The target is the quinol monooxygenase YgiN, from Actinomycetes.

Target sequence: MTVDRGQWTLLEAQPGKGDVLAEFLRECHGLAASETGTVAWLALRLSETTFGLLATFQGEPARRVHLAGAIPAGIAHAAGELLAGEPDSRPVDILGAT

Starting minibinder: SEEEEEEEVRRFLREVRRGRASRREITETFKRFLSNLALALALFREYRRLAESGGASPEELEDMKRSIAAAYRELEEEEER

Folding the sequences together gives this model.
């Protein structure tokens, strides 16, 4: 039961699109909340237009399943309408989680 | 309007749950929904509503997630061509 993998994503909304992106991410949480293998999925609003996503997993296979799923695909598809650029997404190791 | 998108999504999902839509029809309709932001949000809201209310079984909810993922994959492939 070791949460040791994560995915960190930075999203920058187009000017004026911060609230729409926030709503989109709020609805993504509904899908994430029932996603087996994703232990935590956090959508963070860092500023009016800058957002962070942290998803955490028990091991690499669960991370890979999440990355092939609806949430990353939806964010990538929304980039042209809502984001100022491509999402900046990277895997991370989780050094401690409670 | 938001209400119109939600009604359209609910209507199609009722047909799916009644067994009246083929796998191909589900994928094609979800691709259409997901290509339009308002319809995509309506689909996500309906998923959340069903999950929170207990209105769909775990198997139905998982199938919806797989169908959304499959639809996005096909959209991505089509855009790369």
């Amino acid at each position: 039961m070791t949460v040791d993998r994560g995915q960190w994503t930075l999203l920058e909304a187009q000017p004026g699109k911060g609230d729409v992106l926030a709503e989109f991410l709020r609805e993504c949480h509904g899908l994430a909340a029932s996603e087996t293998g994703t232990v935590a999925w956090l959508a963070l609003r860092l500023s009016e237009t800058t957002f962070g996503l942290l998803a955490t997993f028990q091991g690499e296979p669960a991370r890979r399943v999440h990355l092939a799923g609806a949430i990353p695909a939806g964010i990538a598809h929304a980039a042209g309408e809502l984001l100022a650029g491509e999402p900046d997404s990277r895997p991370v190791d989780i050094l401690g989680a409670t | 309007s938001e209400e119109e998108e939600e009604e359209e999504v609910r209507r199609f999902l009722r047909e799916v749950r009644r067994g009246r839509a083929s796998r191909r029809e589900i994928t094609e309709t979800f691709k259409r929904f997901l290509s339009n932001l308002a319809l995509a949000l309506a689909l996500f809201r309906e998923y959340r509503r069903l999950a929170e209310s207990g209105g769909a079984s775990p198997e139905e909810l998982e199938d919806m997630k797989r169908s959304i993922a499959a639809a996005y994959r096909e959209l991505e492939e089509e855009e790369e061509r």

Every outcome here is a prediction drawn from computed structures of target and binder together, and nothing has been measured.

We begin with K65E, which seems to diminish predicted affinity sharply. Lys65, on the binder's fourth helix, donates a hydrogen bond to the backbone of the target's Ser34. With glutamate, the complex cannot be modelled reliably. A carboxylate cannot donate that bond, and the target's neighbouring Glu35 may repel it. We keep the lysine.

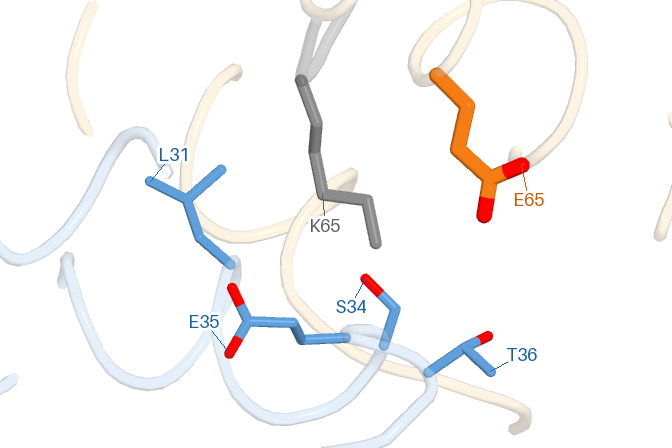
K65E near the target's Ser34 and Glu35, overlaid on the earlier pose, with the old side chain gray, the new one orange and target residues blue. In every panel, a dashed line is a polar contact in that particular model; only those that persist from model to model count as bonds in the text.

With Y72F, the binder likely ranks above the starting design in predicted binding. Tyr72, also on the fourth helix, lies against the target's Ala73, Gly74 and His77. Phenylalanine rests on Gly74 and Ile75, while the binder's Phe44 reaches the target's Cys28. Shedding the hydroxyl may let the ring settle better on this largely nonpolar patch. This becomes the working design.

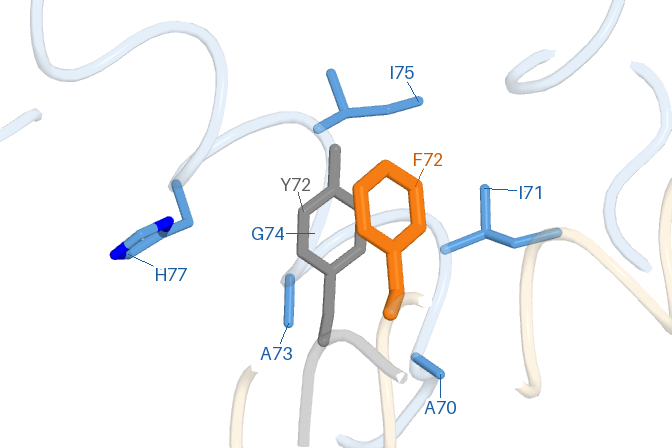
Y72F beside the target's Ala73, Gly74, Ile75 and His77.

The variant with I68V and A69L shows greatly reduced binding in the prediction. The binder's Ile68 and Ala69 touch the target's Leu31 and Ile71 respectively, and after the swaps no dependable arrangement emerges. Valine may leave a gap, or leucine may crowd a tight spot. Neither is kept.

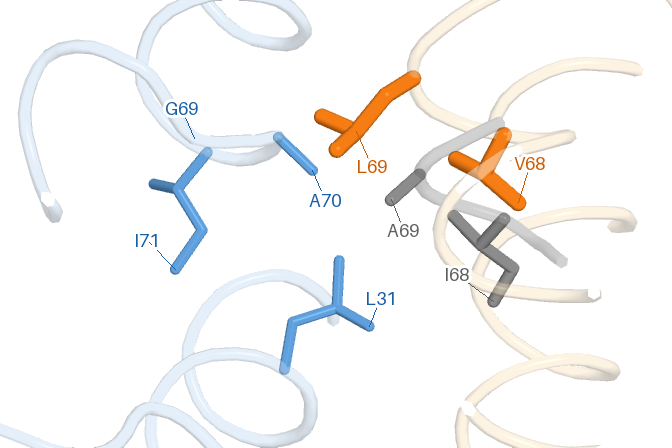
I68V and A69L near the target's Leu31, Ala70 and Ile71.

Together, A40M, Y47H and K65R are predicted to help binding. On the binder's third helix, Ala40 has no lasting contact, whereas methionine reaches the target's Phe24. His47 stays on the target's Leu31 but gives up tyrosine's contact with Gly30 and hydrogen bond to Ser34. Arg65 preserves lysine's bond to the Ser34 backbone. The added nonpolar contact is a plausible benefit, but we cannot divide the credit. All three enter the working design.

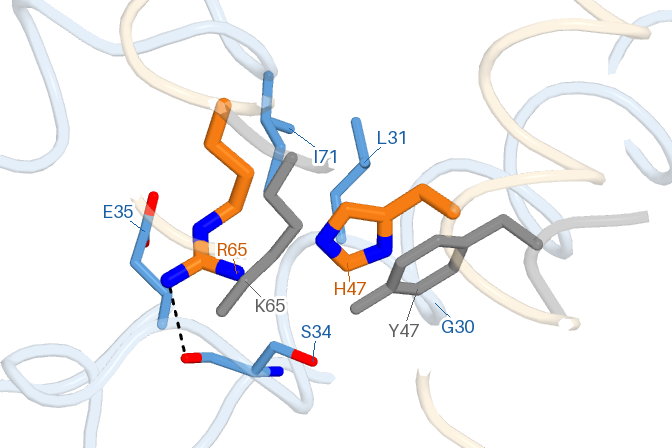
K65R and Y47H beside the target's Gly30, Leu31 and Ser34.

Here L41R and G55A raise predicted binding substantially. Leu41, on the binder's third helix, lies across the target's Phe24 and Glu27. Arginine keeps both contacts and adds a salt bridge to Glu27, its long stem suiting the ring and its charged tip the acid. The binder's position 55 sits in a loop, with no steady target contact before or after. The salt bridge is the likelier explanation, and both swaps are carried forward.

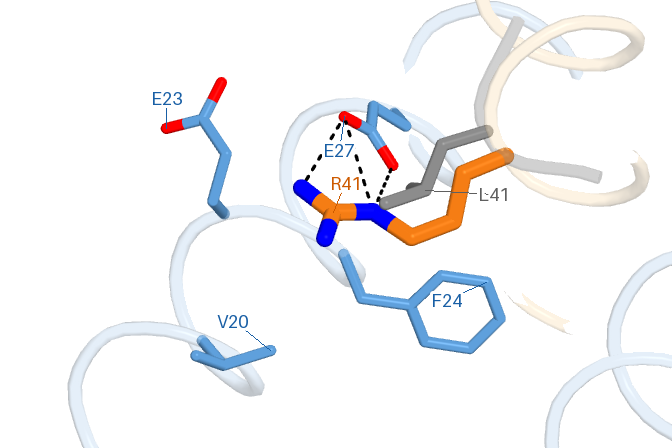
L41R beside the target's Phe24 and Glu27.

The combination of M40A, R48L and E79D seems to diminish predicted affinity severely. Shortening the binder's Met40 removes its contacts with the target's Phe24 and Gly74. Leu48 still touches the target's Gly30 but cannot make arginine's hydrogen bond to the Arg26 backbone. Asp79 loses glutamate's faint contact with the target's His77. The first two losses probably matter more, and the working design stands.

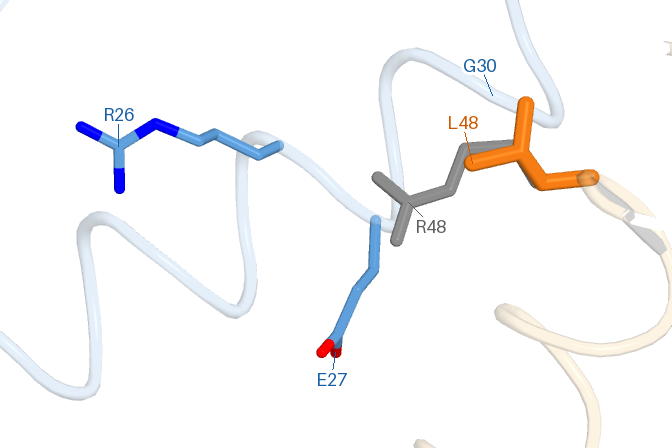
R48L near the target's Arg26, Glu27 and Gly30.

With L37P, R41I and F72Y, the binder likely ranks far below the working design in predicted binding. Leu37, on the third helix, nestles against the target's Ala78, Glu81 and Leu82. Proline loses all that and may distort the helix. Ile41 only grazes the target's Glu27, with no salt bridge. Tyr72 touches the same residues as the phenylalanine now does, so the visible damage lies at the other two positions.

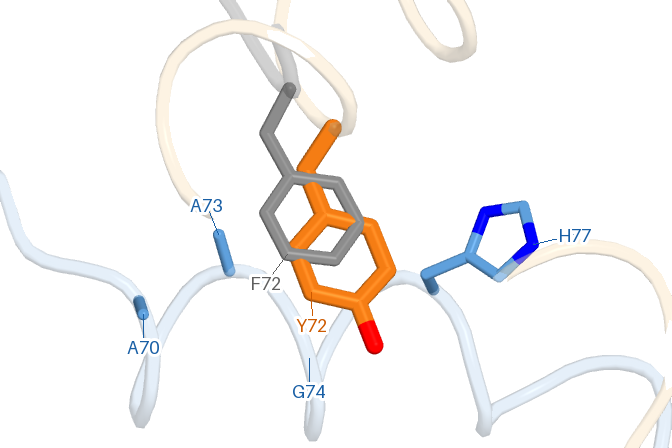
F72Y against the target's Ala73, Gly74 and His77.

The variant carrying R65Q and F72R shows much weaker predicted binding. The binder's Gln65 lets go of the target's Ser34 and bonds to the Leu31 backbone. Arg72 leaves the target's Gly74 and His77 and bonds to the backbone at Leu67 and Gly69. These new hydrogen bonds apparently cannot replace a flat ring on a flat surface and the hold on Ser34, so we move on without them.

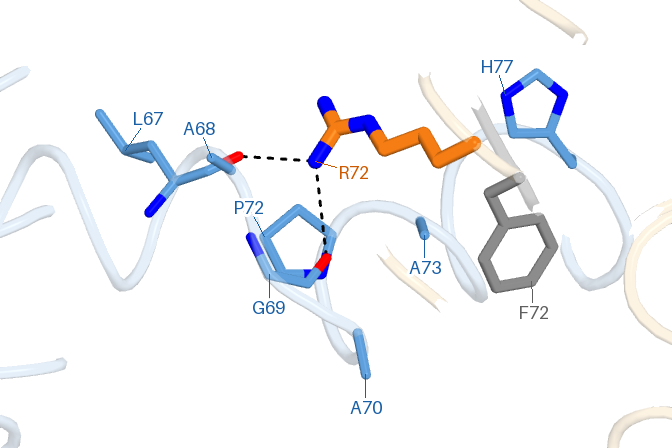
F72R near the target's Leu67, Gly69, Pro72 and Ala73.

The swaps L37S, F44I and R45S are predicted to hurt binding badly. The binder's Phe44 sits among the target's Phe24, Cys28 and Leu31, while isoleucine touches Glu27, Gly30 and Leu31, apparently fitting less deeply. Both serines lose steady contact, taking away Leu37's nonpolar fit and Arg45's salt bridge to the target's Glu27. With so much of the third helix altered, no single swap can be blamed.

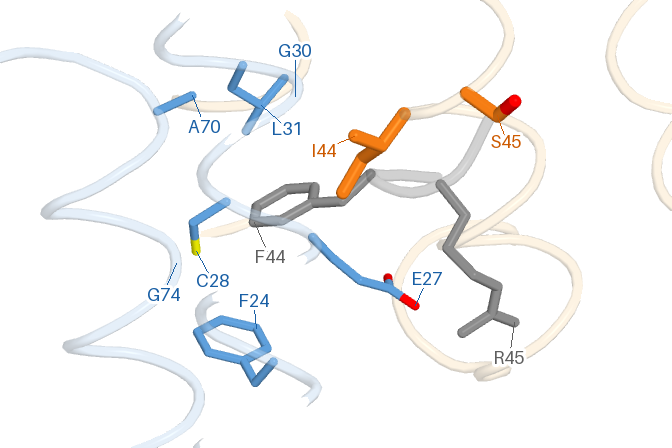
F44I and R45S near the target's Phe24, Glu27, Cys28 and Leu31.

Here L37H, R45Q and R65N lower predicted binding. The binder's His37 and Gln45 make no lasting contact, so the same nonpolar patch and salt bridge are given up. Asn65 does hydrogen-bond to the target's Ser34 and to the backbone of Leu31 and Ala70. That may soften the loss, but the working design stays ahead.

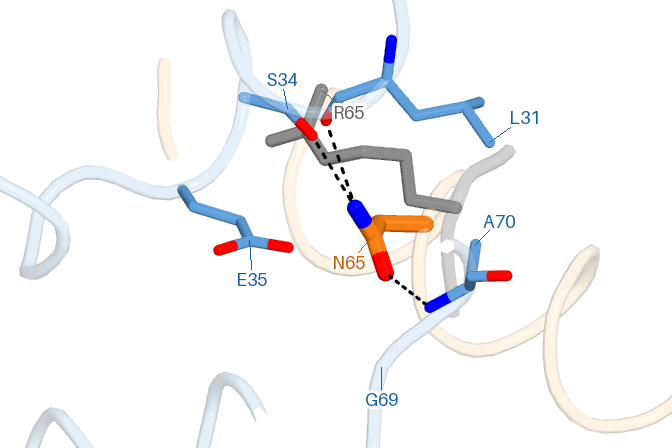
R65N among the target's Leu31, Ser34 and Ala70.

Combining L37V, F44E and R45E seems to diminish predicted affinity drastically, and the model finds no convincing placement for the binder. Valine shortens the side chain facing the target's Leu82. Glu44 would put a charge where a ring was sheltered, and Glu45 would face the target's Glu27 with a like charge. Any of these could contribute, and none is adopted.

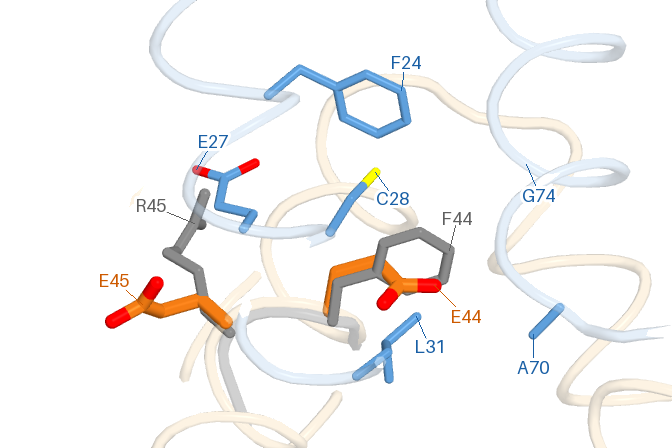
F44E and R45E overlaid on the earlier pose, near the target's Phe24, Glu27 and Leu31.

With L39G, R41L and H47F, the binder likely ranks well below the working design in predicted binding. Leu41 touches the target's Glu23 and Phe24 but loses the bridge to Glu27. Phe47 adds the target's Gly30 to histidine's contact with Leu31. The binder's position 39 has no steady contact either way, though glycine could loosen the helix that carries much of the interface.

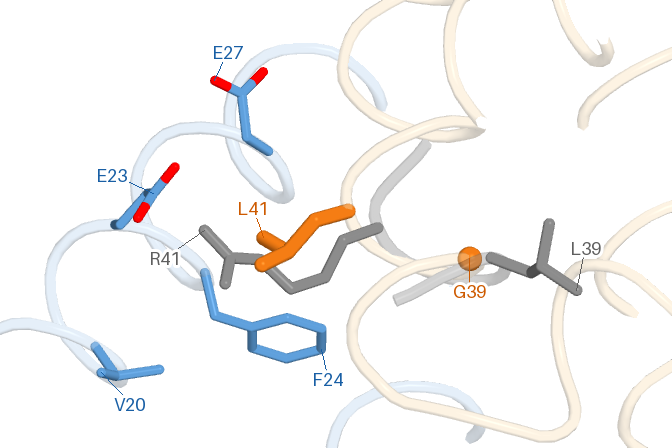
R41L and L39G, shown with the target's Glu23, Phe24 and Glu27.

The variant with L37K and R65A shows a large drop in predicted binding. The binder's Lys37 merely brushes the target's Glu81, so offering an opposite charge does not appear to replace leucine's fit. Ala65 cannot make arginine's hydrogen bond and scarcely reaches the target's Ser34 and Ala70. Both helices lose a foothold, and we set this design aside.

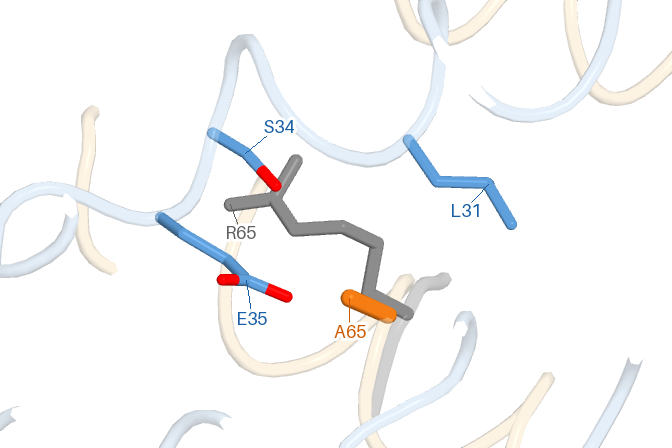
R65A near the target's Leu31, Ser34 and Glu35.

The R41I swap on its own is predicted to hurt binding. Isoleucine still touches the target's Phe24 but loses Glu27, and the binder's Leu37, Met40 and Arg48 also shed contacts. The binder's Arg45 gains a salt bridge to the target's Glu23, without making up the difference. This supports the idea that position 41 does best serving both the ring and the acid, so arginine stays.

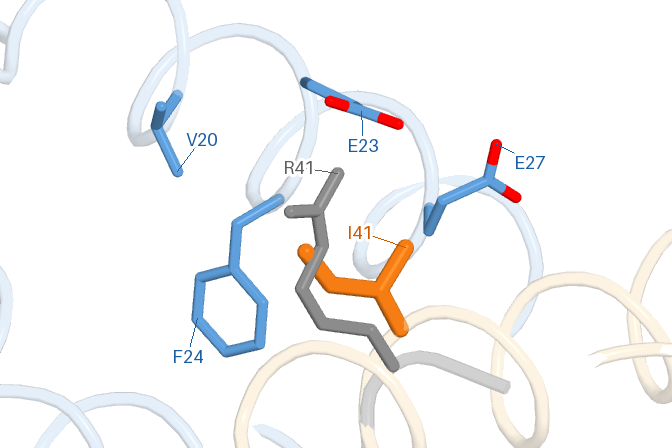
R41I beside the target's Phe24 and Glu27.

Here R45N lowers predicted binding. Asparagine still rests against the target's Glu27 but, being neutral, cannot form arginine's salt bridge. The binder's Arg48 also loses its bond to the target's Arg26 backbone. A positive charge at position 45 appears useful even with the binder's Arg41 nearby, and we retain it.

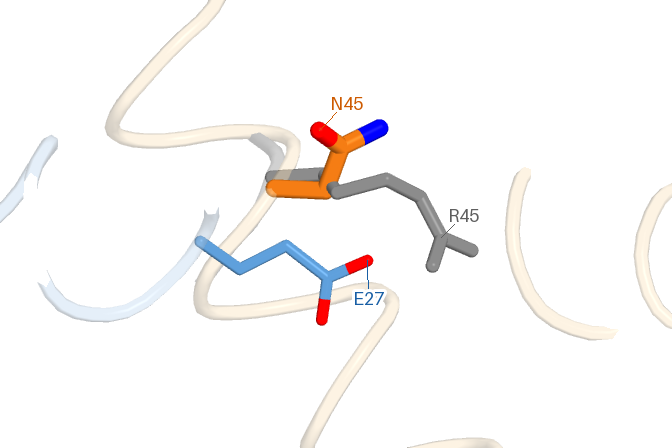
R45N beside the target's Glu27.

Pairing R41I with R45Y seems to diminish predicted affinity steeply, leaving no trustworthy model of the complex. Both of these binder arginines form salt bridges to the target's Glu27, and neither replacement can. The loss exceeds that of R41I alone, which suggests the arginines partly cover for each other, although tyrosine's bulk could also interfere. Both arginines remain.

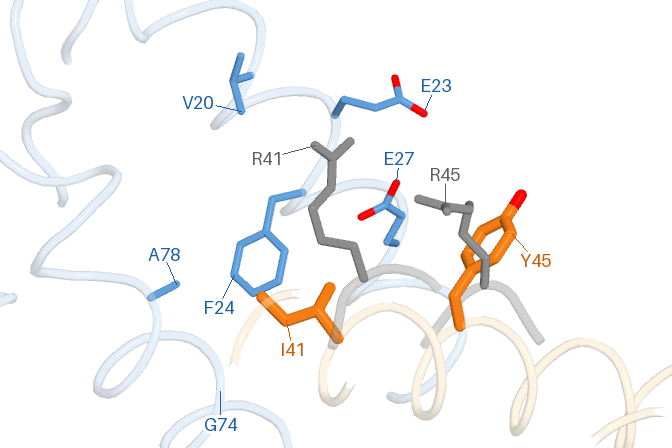
R41I and R45Y overlaid on the earlier pose, near the target's Glu23, Phe24 and Glu27.

With F44K, the binder likely ranks far beneath the working design in predicted binding. This swap alone leaves the binder's position uncertain. Lysine might seem a partner for the target's nearby Glu27, but the phenylalanine it replaces lies among the target's Phe24, Cys28 and Leu31. Losing the ring and burying a charge there is probably too costly.

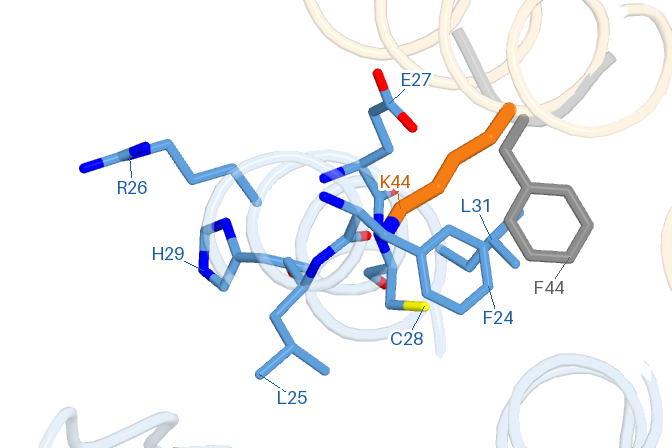
F44K overlaid on the earlier pose, among the target's Phe24, Glu27, Cys28 and Leu31.

The variant with R48Y and A51N shows reduced binding in the prediction. The binder's Tyr48 keeps the contact with the target's Gly30 but loses the hydrogen bond to the Arg26 backbone. Asn51, like alanine, only skims the target's Ser34. The binder's His47 and Arg65 gain hydrogen bonds to that serine, yet the loss of Arg48 seems to outweigh them, and neither swap is kept.

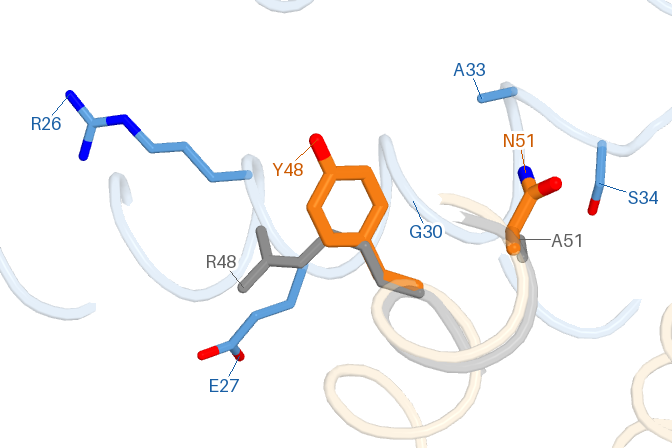
R48Y and A51N near the target's Arg26, Gly30 and Ser34.

The swaps R41E, F44I and A69S are predicted to hurt binding heavily, and no reliable complex is found. The binder's Glu41 would turn attraction to the target's Glu27 into repulsion. Ile44 removes the central ring, and Ser69 puts a polar group where alanine meets the target's Gly69. We cannot separate their effects, and the working design is unchanged.

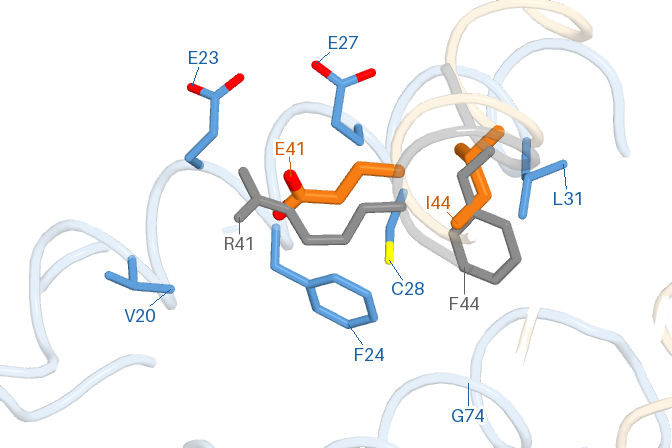
F44I and R41E near the target's Phe24, Glu27, Cys28 and Leu31.

The best design overall therefore carries A40M, L41R, Y47H, G55A, K65R and Y72F. It is predicted to bind far better than the starting design, through a confidently modelled interface.

Final sequence: SEEEEEEEVRRFLREVRRGRASRREITETFKRFLSNLALMRALFREHRRLAESGAASPEELEDMRRSIAAAFRELEEEEER

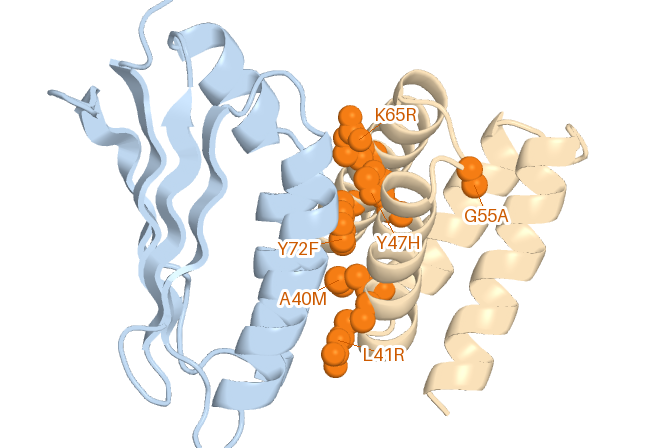
The whole final complex, with the target pale blue, the binder pale orange and the side chains that differ from the start as orange spheres.

So what does this target want? The predictions favor a nonpolar core presented by the binder's third and fourth helices. Phe44 sits against the target's Phe24, Cys28 and Leu31, and Phe72, preferred to tyrosine, covers Ala73, Gly74 and His77. Leu37 meets the target's Ala78, Glu81 and Leu82, while Met40 spans Phe24 and Gly74. The binder's His47, Ile68 and small Ala69 complete the fit.

Around that core, they favor long, positively charged side chains. The binder's Arg41 and Arg45 pair with the target's Glu27, and Arg48 and Arg65 donate hydrogen bonds to the target's backbone at Arg26 and Ser34. The evidence is most direct for binder positions 41, 44, 45, 65 and 72, which were each changed alone.

The predictions argue against acidic residues facing the target's Glu27 or Ser34, charges in place of the core rings, short or polar substitutes for the binder's Leu37, and proline or glycine within the third helix, though several of these were tried only alongside other swaps.